# Mutating an antibody against a Clostridium Mrr-like protein

The target is the restriction system protein Mrr-like N-terminal domain-containing protein from a Clostridium species.

Target sequence (residues unprefixed): MTISSSDIKKIINAYMPRQKWVSITDIQSLVKTHYSLSKEDEMPHTNTRPNNYPLWKHRIQGVLSNLKANGVIQHDIENNEYFLI

Starting Fv (heavy chain H: and light chain L:, each numbered sequentially): VH: QVQLVQSGAEVKKPGSSVKVSCKASGGTLSNYAISWVRQAPGQGLEWMGGIASIFDIINYAQKFQGRVTITADESTSTAYMELSSLRSEDTAVYYCARLGNEDYDPYGDYNLVDGIWGQGTTVTVSS VL: QSALTQPASVSASPGQSITISCTGTSSDSRFLNDVSWYQQHPGKAPKLLIFDVSKRPSGVSHRFSGSKSGNTASLTISGLQAEDEADYYCASLWPGNIMVFGTGTKVTVL

Structure prediction before any mutation:
């Protein structure tokens, strides 16, 4: 069993500060604090990614991209920070 | 796959209100923001406001603050936009939309889609 | 509150390339990092062409490309075709969760 996008959205809704720029590493820490990641979550994503990037981090990126597309969050690409409204 | 289906055209008198519905068919509202955008005849697109229910976010464009109310009913997957104190310049096509939306699935959870717009609801305000 | 300004019209012949600019009034260019572009044919709802400045949704022609420099985003249409004759809008999310559409550009294919 792996962390779902719904689980990540719930954690972001509950614990990510609003109206502040938050780094990707701090968002990852929030998820890790509030969800017991499995061995499968830590396995490398097997898609076209060039790095041994774990599945749970890929899903965080997918959720953040979805939230941005829905006008809920903004992304500062240069500093890799997110602003939850 | 998901469609946004809006309520039918309306003819209103100045000073009255209109409430337009937007039903998500083949999906849910709970994972997405729904925006309301209008377009007066021969004019450009104008964002009125939006709702992202899962985050308890409702935003209104300053121009419409105090006249517009946006709500959603998750049990029926329907969003609503109500515009009060109608004037003739409120004559427009009103769209609901998932603006700039992408269902992103490089990793198994989402599919890429076009931004999804309702068919539009024509509101005519005349005496 | 911020306006995104576009040229009112752009025209070119089939096969040529055009570029449509979208210029923000904000000095903070980070708010143009999520610029989207929409195509609207007469009587139809707009269609998403570009998101996140330069990314194309599945099914959108590679002839459409997007870029950004400073406070200006650009949509480029290469190999112009008759069906590209439409209105084009940029859009961005400003501070305070205010979505802003550009003023719109009518593209005419000569």
């Amino acid at each position: 069993m792996t962390i779902s996008s719904s689980d990540i959205k719930k954690i972001i809704n509950a614990y990510m500060p609003r109206q502040k720029w938050v780094s990707i590493t701090d968002i990852q820490s929030l998820v890790k604090t509030h969800y017991s990641l499995s061995k499968e979550d830590e396995m490398p994503h097997t898609n076209t990614r060039p790095n041994n990037y774990p599945l749970w981090k890929h899903r965080i990126q997918g959720v953040l991209s979805n939230l941005k597309a829905n006008g809920v969050i903004q992304h500062d690409i240069e500093n890799n920070e997110y602003f939850l409204i | 796959q998901v469609q946004l289906v809006q309520s039918g055209a309306e003819v209103k008198k100045p000073g009255s209100s209109v409430k337009v519905s937007c039903k998500a068919s083949g999906g849910t509202l709970s994972n997405y923001a729904i925006s309301w955008v209008r377009q007066a005849p021969g004019q450009g697109l104008e964002w009125m406001g939006g709702i992202a229910s899962i985050f308890d976010i409702i935003n209104y464009a300053q121009k419409f603050q105090g006249r517009v109310t946006i709500t959603a009913d998750e049990s029926t997957s329907t969003a609503y936009m109500e515009l009060s104190s109608l004037r003739s310049e409120d004559t427009a096509v009103y769209y609901c939309a998932r603006l700039g939306n992408e269902d992103y699935d490089p990793y198994g959870d989402y599919n890429l889609v076009d931004g999804i717009w309702g068919q539009g609801t024509t509101v005519t305000v005349s005496s | 509150q911020s306006a995104l300004t576009q040229p009112a019209s752009v025209s070119a012949s089939p096969g040529q390339s055009i570029t449509i600019s979208c210029t923000g009034t904000s000095s903070d260019s980070r708010f143009l990092n999520d610029v989207s572009w929409y195509q609207q044919h007469p009587g139809k709802a707009p269609k998403l062409l570009i998101f996140d400045v330069s990314k194309r949704p599945s099914g959108v022609s590679h002839r459409f490309s997007g870029s950004k420099s400073g406070n200006t985003a650009s949509l480029t249409i290469s190999g112009l075709q008759a069906e590209d004759e439409a209105d084009y809008y940029c859009a961005s999310l400003w501070p305070g969760n205010i979505m802003v559409f550009g003023t719109g550009t009518k593209v005419t294919v000569l």

All structures and binding effects here are computed predictions, with no laboratory measurement behind them.

## 1. H:L99->R

H:L99, in CDR-H3, only grazes the target's A69. The variant's predicted interaction gains strength over the starting design, and the mutation is kept.

Arginine hydrogen-bonds to the backbone of A69 and N70, and the pose shifts, bringing H:N31 and H:Y32 into hydrogen bonds with the target. Free carbonyls at the end of the target's helix probably suit a long, positive donor.

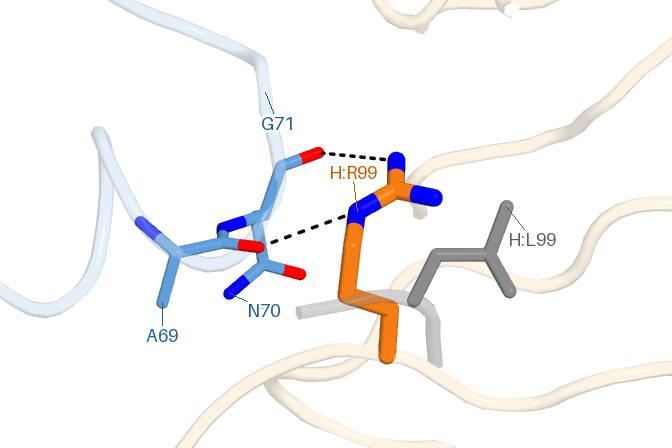
H:L99->R beside A69, N70 and G71, with the old side chain gray, the new one orange and target residues blue. Only one of the repeated predictions is pictured each time, with dashes for its possible hydrogen bonds; the discussion ignores those that don't recur across predictions.

## 2. H:I54->H, L:P95->D, L:G96->Y

H:I54 in CDR-H2 rests on L67. In CDR-L3, L:P95 lies against Q74, F83 and I85, and L:G96 bonds backbone to backbone with G71. In predicted binding, the advantage goes heavily to the best design so far.

No reliable pose emerges. Polar replacements may spoil the packing, or tyrosine may crowd the loop, but these causes cannot be separated.

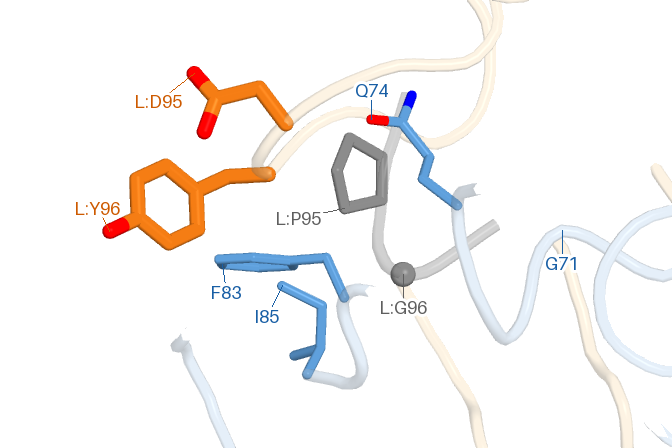
L:G96->Y and L:P95->D, overlaid on the earlier pose near G71, Q74, F83 and I85.

## 3. H:N31->D, H:Y32->N, L:L93->P, L:N97->M

In CDR-H1, H:N31 hydrogen-bonds to K9, and both it and H:Y32 bond to N70 through their backbones. L:L93 touches G71 and Q74, while L:N97 pairs with G71's backbone. With these mutations, the modelled complex is tighter, and all four carry forward.

In a shifted pose, H:D31 hydrogen-bonds to S6 and, through its backbone, to K9, while H:N32 makes little contact. L:P93 sits on A69, and L:M97 keeps the G71 bond. An acid plausibly suits this lysine-bearing helix, though no single mutation can take the credit.

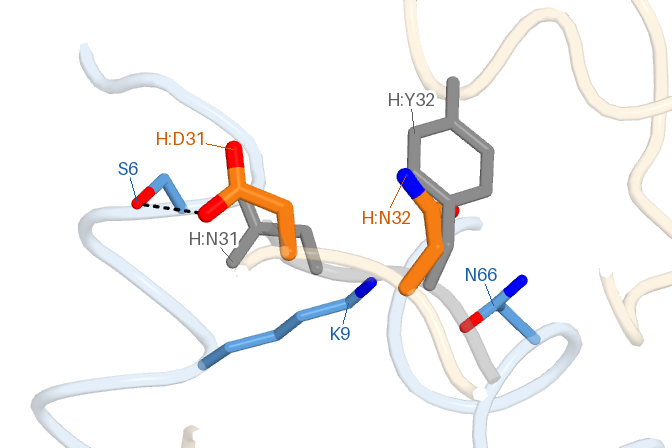
H:N31->D and H:Y32->N near S6, K9 and N66, with the old binder overlaid on the new pose.

## 4. H:D31->Q, H:F55->H, H:P106->T, L:D34->S

H:D31 bonds to S6 and K9, and H:F55 nestles among K9, I12, N13, L67, V72 and L84. H:P106 has no steady partner, and L:D34 leans on K68. The prediction marks this variant as probably a much worse binder.

It has no dependable pose. One suspect among the four is histidine, which is smaller and more polar than the phenylalanine in that largely hydrophobic patch.

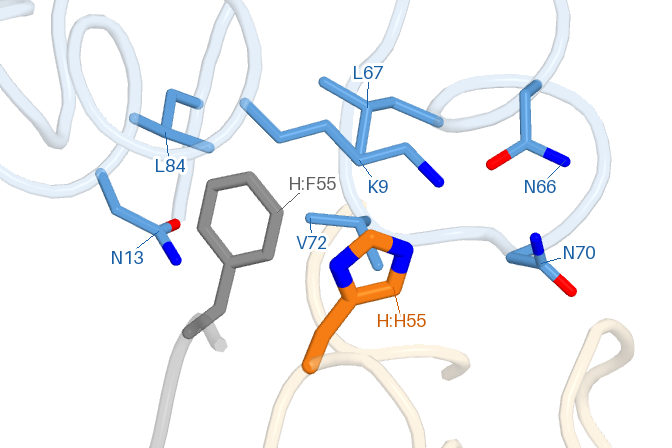
H:F55->H among K9, N13, N66, L67, N70, V72 and L84.

## 5. H:I54->E, H:D105->N, L:N33->L, L:G96->A

H:I54 lies along K9 and K10, H:D105 hydrogen-bonds to the target's H58, L:N33 brushes K68 and H75, and L:G96 pairs with G71. Predicted binding is weaker than that of the best design so far.

The pose moves. H:E54 forms a salt bridge with K9, L:L33 meets W21 and D76, and L:A96 touches I85. However, the H58 and G71 bonds vanish, as do those of H:D31, and these losses may outweigh the gains.

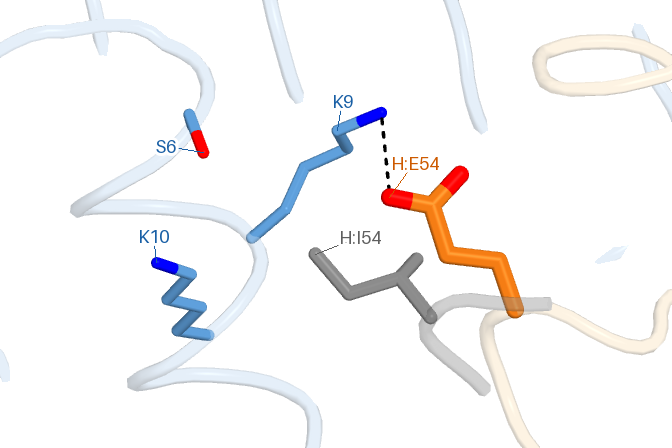
H:I54->E near S6, K9 and K10.

## 6. H:E102->D, H:L112->S, H:V113->R

Within CDR-H3, H:E102 skims S65 and N66, while H:L112 and H:V113 make no lasting contact. Together the mutations raise predicted affinity, and all three stay.

H:D102 fits against S5 and V63, forms a salt bridge with K9 and hydrogen-bonds to N66. The shorter acid seems to fit between the two target helices. H:R113 reaches the side chain and backbone of S65, while H:S112 remains uninvolved.

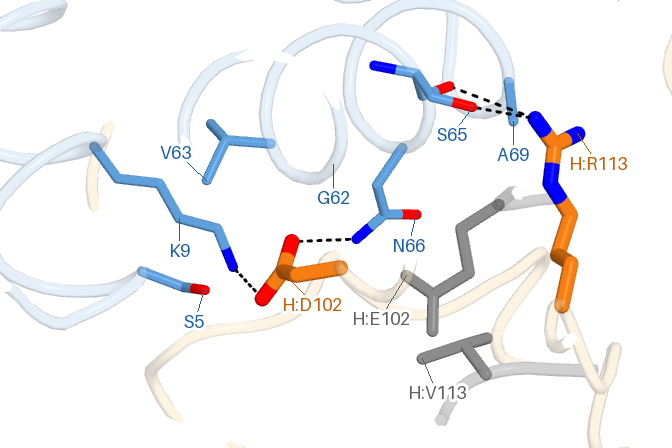
H:E102->D and H:V113->R near S5, K9, V63, S65 and N66, with the old binder overlaid on the new pose.

## 7. H:N111->G

H:N111 has no steady contact with the target. The variant's modelled interaction gains strength over the best design so far, so glycine is retained.

Glycine has no partner either, but the backbone of H:Y104 now bonds to S65, and H:D105 engages Y53 and Q61. The contact of H:Y107 with R49 and the salt bridge from L:D52 to K68 disappear. Glycine's backbone freedom may let CDR-H3 settle more closely.

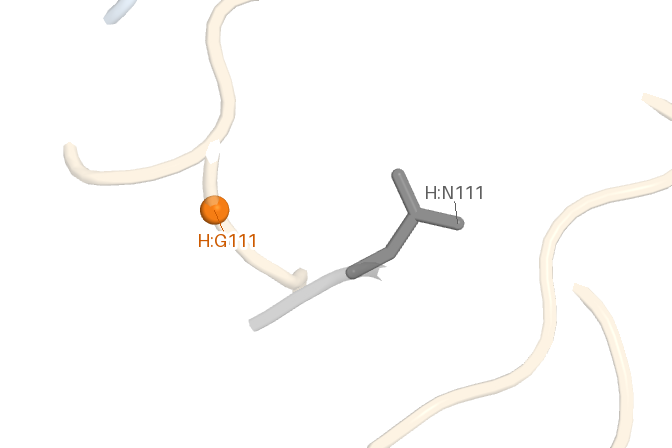
H:N111->G, with the old binder overlaid on the new pose and no target residue close enough to draw.

## 8. H:P106->D

H:P106 now rests on S65. In predicted binding, the best design so far holds a large advantage over this variant.

Aspartate only brushes N47. H:Y104 loses its bond to S65, and H:D105 its bonds to Y53 and H58. Proline's rigid ring probably holds these neighbours in place.

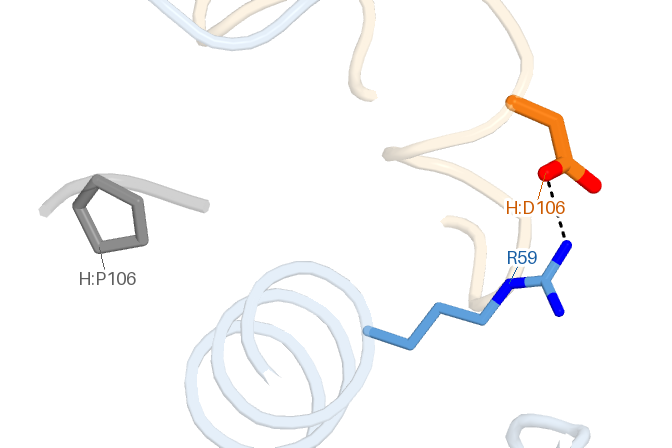
H:P106->D near R59, with the old binder overlaid on the new pose.

## 9. H:I54->V, H:Y104->D, H:Y107->I, L:N33->L

H:I54 lies along K9 and K10, and the backbone of H:Y104 bonds to S65. H:Y107 covers P50, Y53 and Q61, and L:N33 touches I77. With these mutations, the predicted complex is far weaker.

In the altered pose, H:V54 retains only a backbone bond to N13, and H:D104 bonds to S5. H:I107 hardly reaches T48, and L:L33 has no steady partner. Lost packing, including the broad tyrosine ring, is a plausible cause.

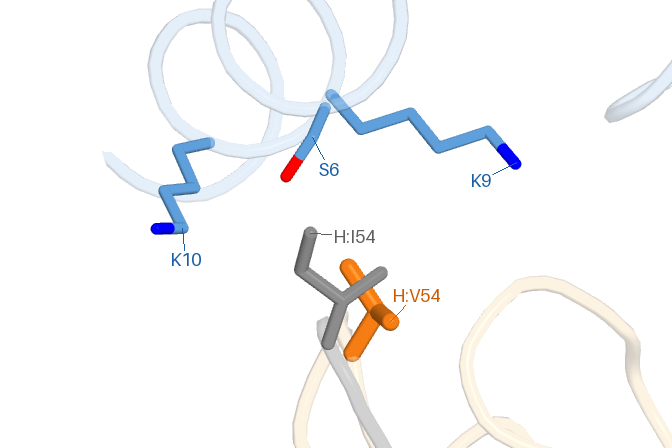
H:I54->V near S6, K9 and K10.

## 10. H:F55->H, H:D109->E, H:Y110->R, L:G96->R

H:F55 fills its hydrophobic patch, and H:D109 grazes R49. H:Y110 lies against the target's H45, N47, T48 and H58, and L:G96 pairs with G71. The computed verdict is probably a much poorer binder.

The pose shifts, leaving H:H55 on just K9 and L67. H:E109 and H:R110 have no stable contacts, and L:R96 trades G71 for Q19. Giving up both aromatic surfaces likely hurts, although neither is tested alone.

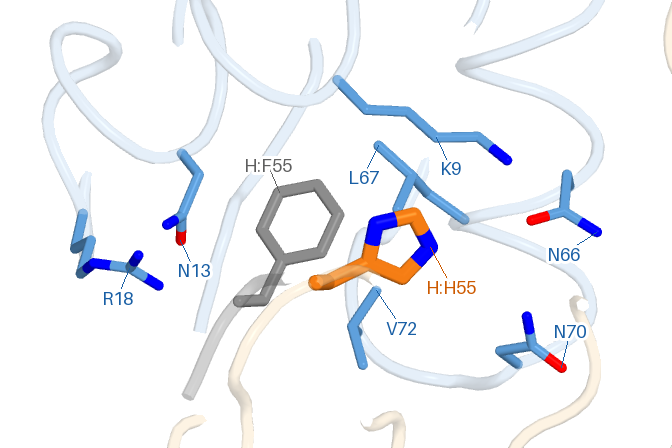
H:F55->H among K9, N13, R18, N66, L67, N70 and V72.

## 11. H:N101->D

H:N101 lightly touches G62 and N66. The variant's expected binding is far weaker than that of the best design so far.

Aspartate makes the same faint contacts, so they do not explain the drop. The CDR-H3 contacts gained in variant 7 disappear, suggesting that a charge beside H:D102 unsettles the loop.

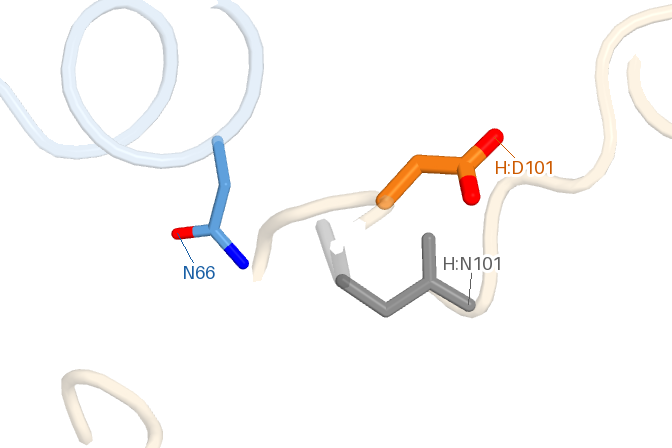
H:N101->D near N66.

## 12. H:G100->P

H:G100 sits at the edge of contact with N66. Against the best design so far, this mutation sharply lowers predicted affinity.

Proline grazes A69 and the pose moves, breaking the bonds from H:D102 to K9 and N66 and from H:Y104 to S65. The loop may need a backbone shape that proline cannot adopt.

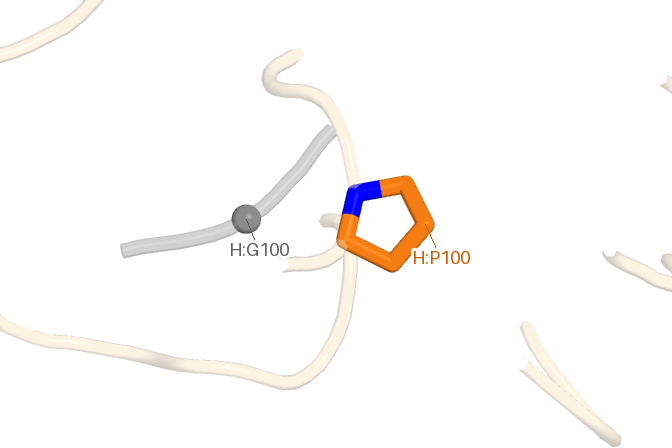
H:G100->P, with the old binder overlaid on the new pose and no target residue close enough to draw.

## 13. L:M99->W

L:M99, in CDR-L3, makes no steady target contact. The variant's predicted interaction roughly keeps the strength of the best design so far, which stays unchanged.

Tryptophan finds no partner either. Some CDR-H3 contacts with N70, R49 and T48 lapse, apparently at little cost.

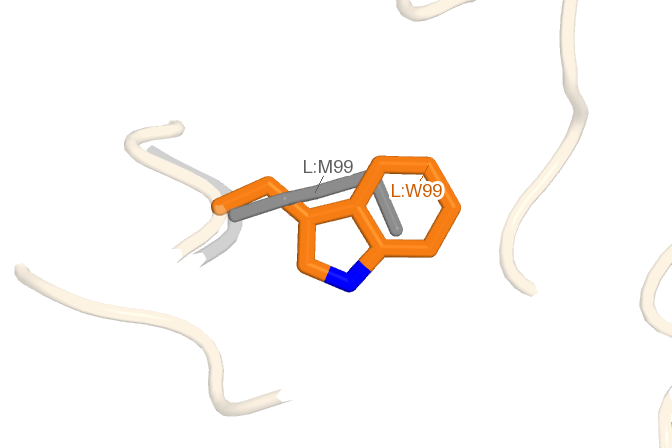
L:M99->W, with no target residue close enough to draw.

## 14. H:R113->Q

H:R113 hydrogen-bonds to S65 and rests on A69. The modelled binding advantage goes to the best design so far.

Glutamine loses both contacts, and those of H:R99 with A69, H:D105 with Y53 and H:P106 with S65 go too. Arginine's reach and charge seem to matter, since neither valine nor glutamine engages the target here.

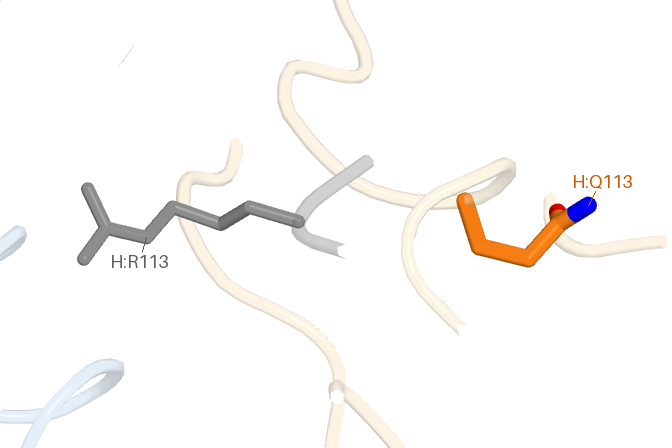
H:R113->Q, with the old binder overlaid on the new pose and no target residue close enough to draw.

## 15. L:F31->R

L:F31, in CDR-L1, has no lasting contact with the target. Once arginine is introduced, the computed complex is much weaker.

L:R31 just reaches Q74, and L:D34 gains a salt bridge with K68, but H:Y104 and H:D105 lose their hydrogen bonds. Phenylalanine may support the loops from within the antibody, though the contacts alone cannot show this.

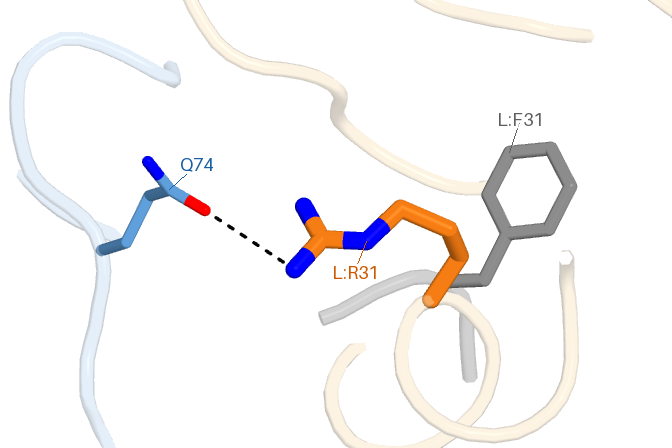
L:F31->R near Q74.

## The best design and what the target favors

The best design overall is variant 7, which includes the mutations of variants 1, 3 and 6. It has a confidently modelled interface and is predicted to bind far better than the starting design.

Final sequence: VH: QVQLVQSGAEVKKPGSSVKVSCKASGGTLSDNAISWVRQAPGQGLEWMGGIASIFDIINYAQKFQGRVTITADESTSTAYMELSSLRSEDTAVYYCARRGNDDYDPYGDYGSRDGIWGQGTTVTVSS VL: QSALTQPASVSASPGQSITISCTGTSSDSRFLNDVSWYQQHPGKAPKLLIFDVSKRPSGVSHRFSGSKSGNTASLTISGLQAEDEADYYCASPWPGMIMVFGTGTKVTVL

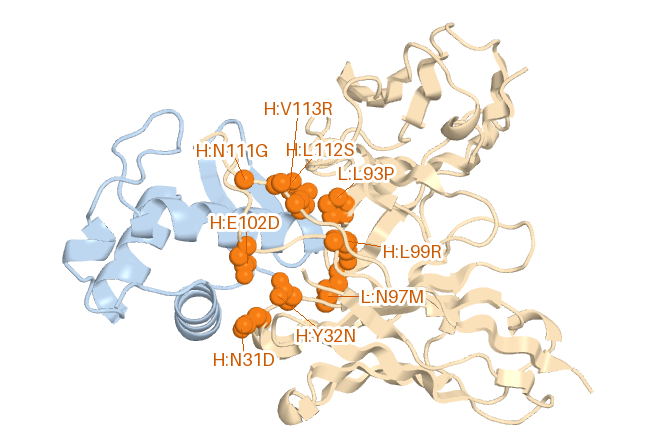
The final complex, with the target pale blue, the binder pale orange and side chains that differ from the start as orange spheres.

The predictions favor long, positive donors at H:99 and H:113, reaching the target's helix from S65 to N70. They favor short acids at H:31 (facing S6), H:102 (K9 and N66) and H:105 (Y53 and H58). Packing comes from H:I54 along K9 and K10, H:F55 in the patch around I12, L67, V72 and L84, and H:Y107 and H:Y110 against the loop from H45 to Y53. L:G96 and L:M97 add backbone bonds to G71. Support for many of these comes only from combined mutations.

Loop shape appears just as important: the predictions prefer glycine at H:100 and H:111, neutral asparagine at H:101, proline at H:106 and phenylalanine at L:31. They argue against replacing the packing aromatics or disturbing H:Y104 and H:D105. They also argue against trading CDR-H3 hydrogen bonds for a salt bridge to K68, since every variant that makes this exchange is predicted to bind more weakly.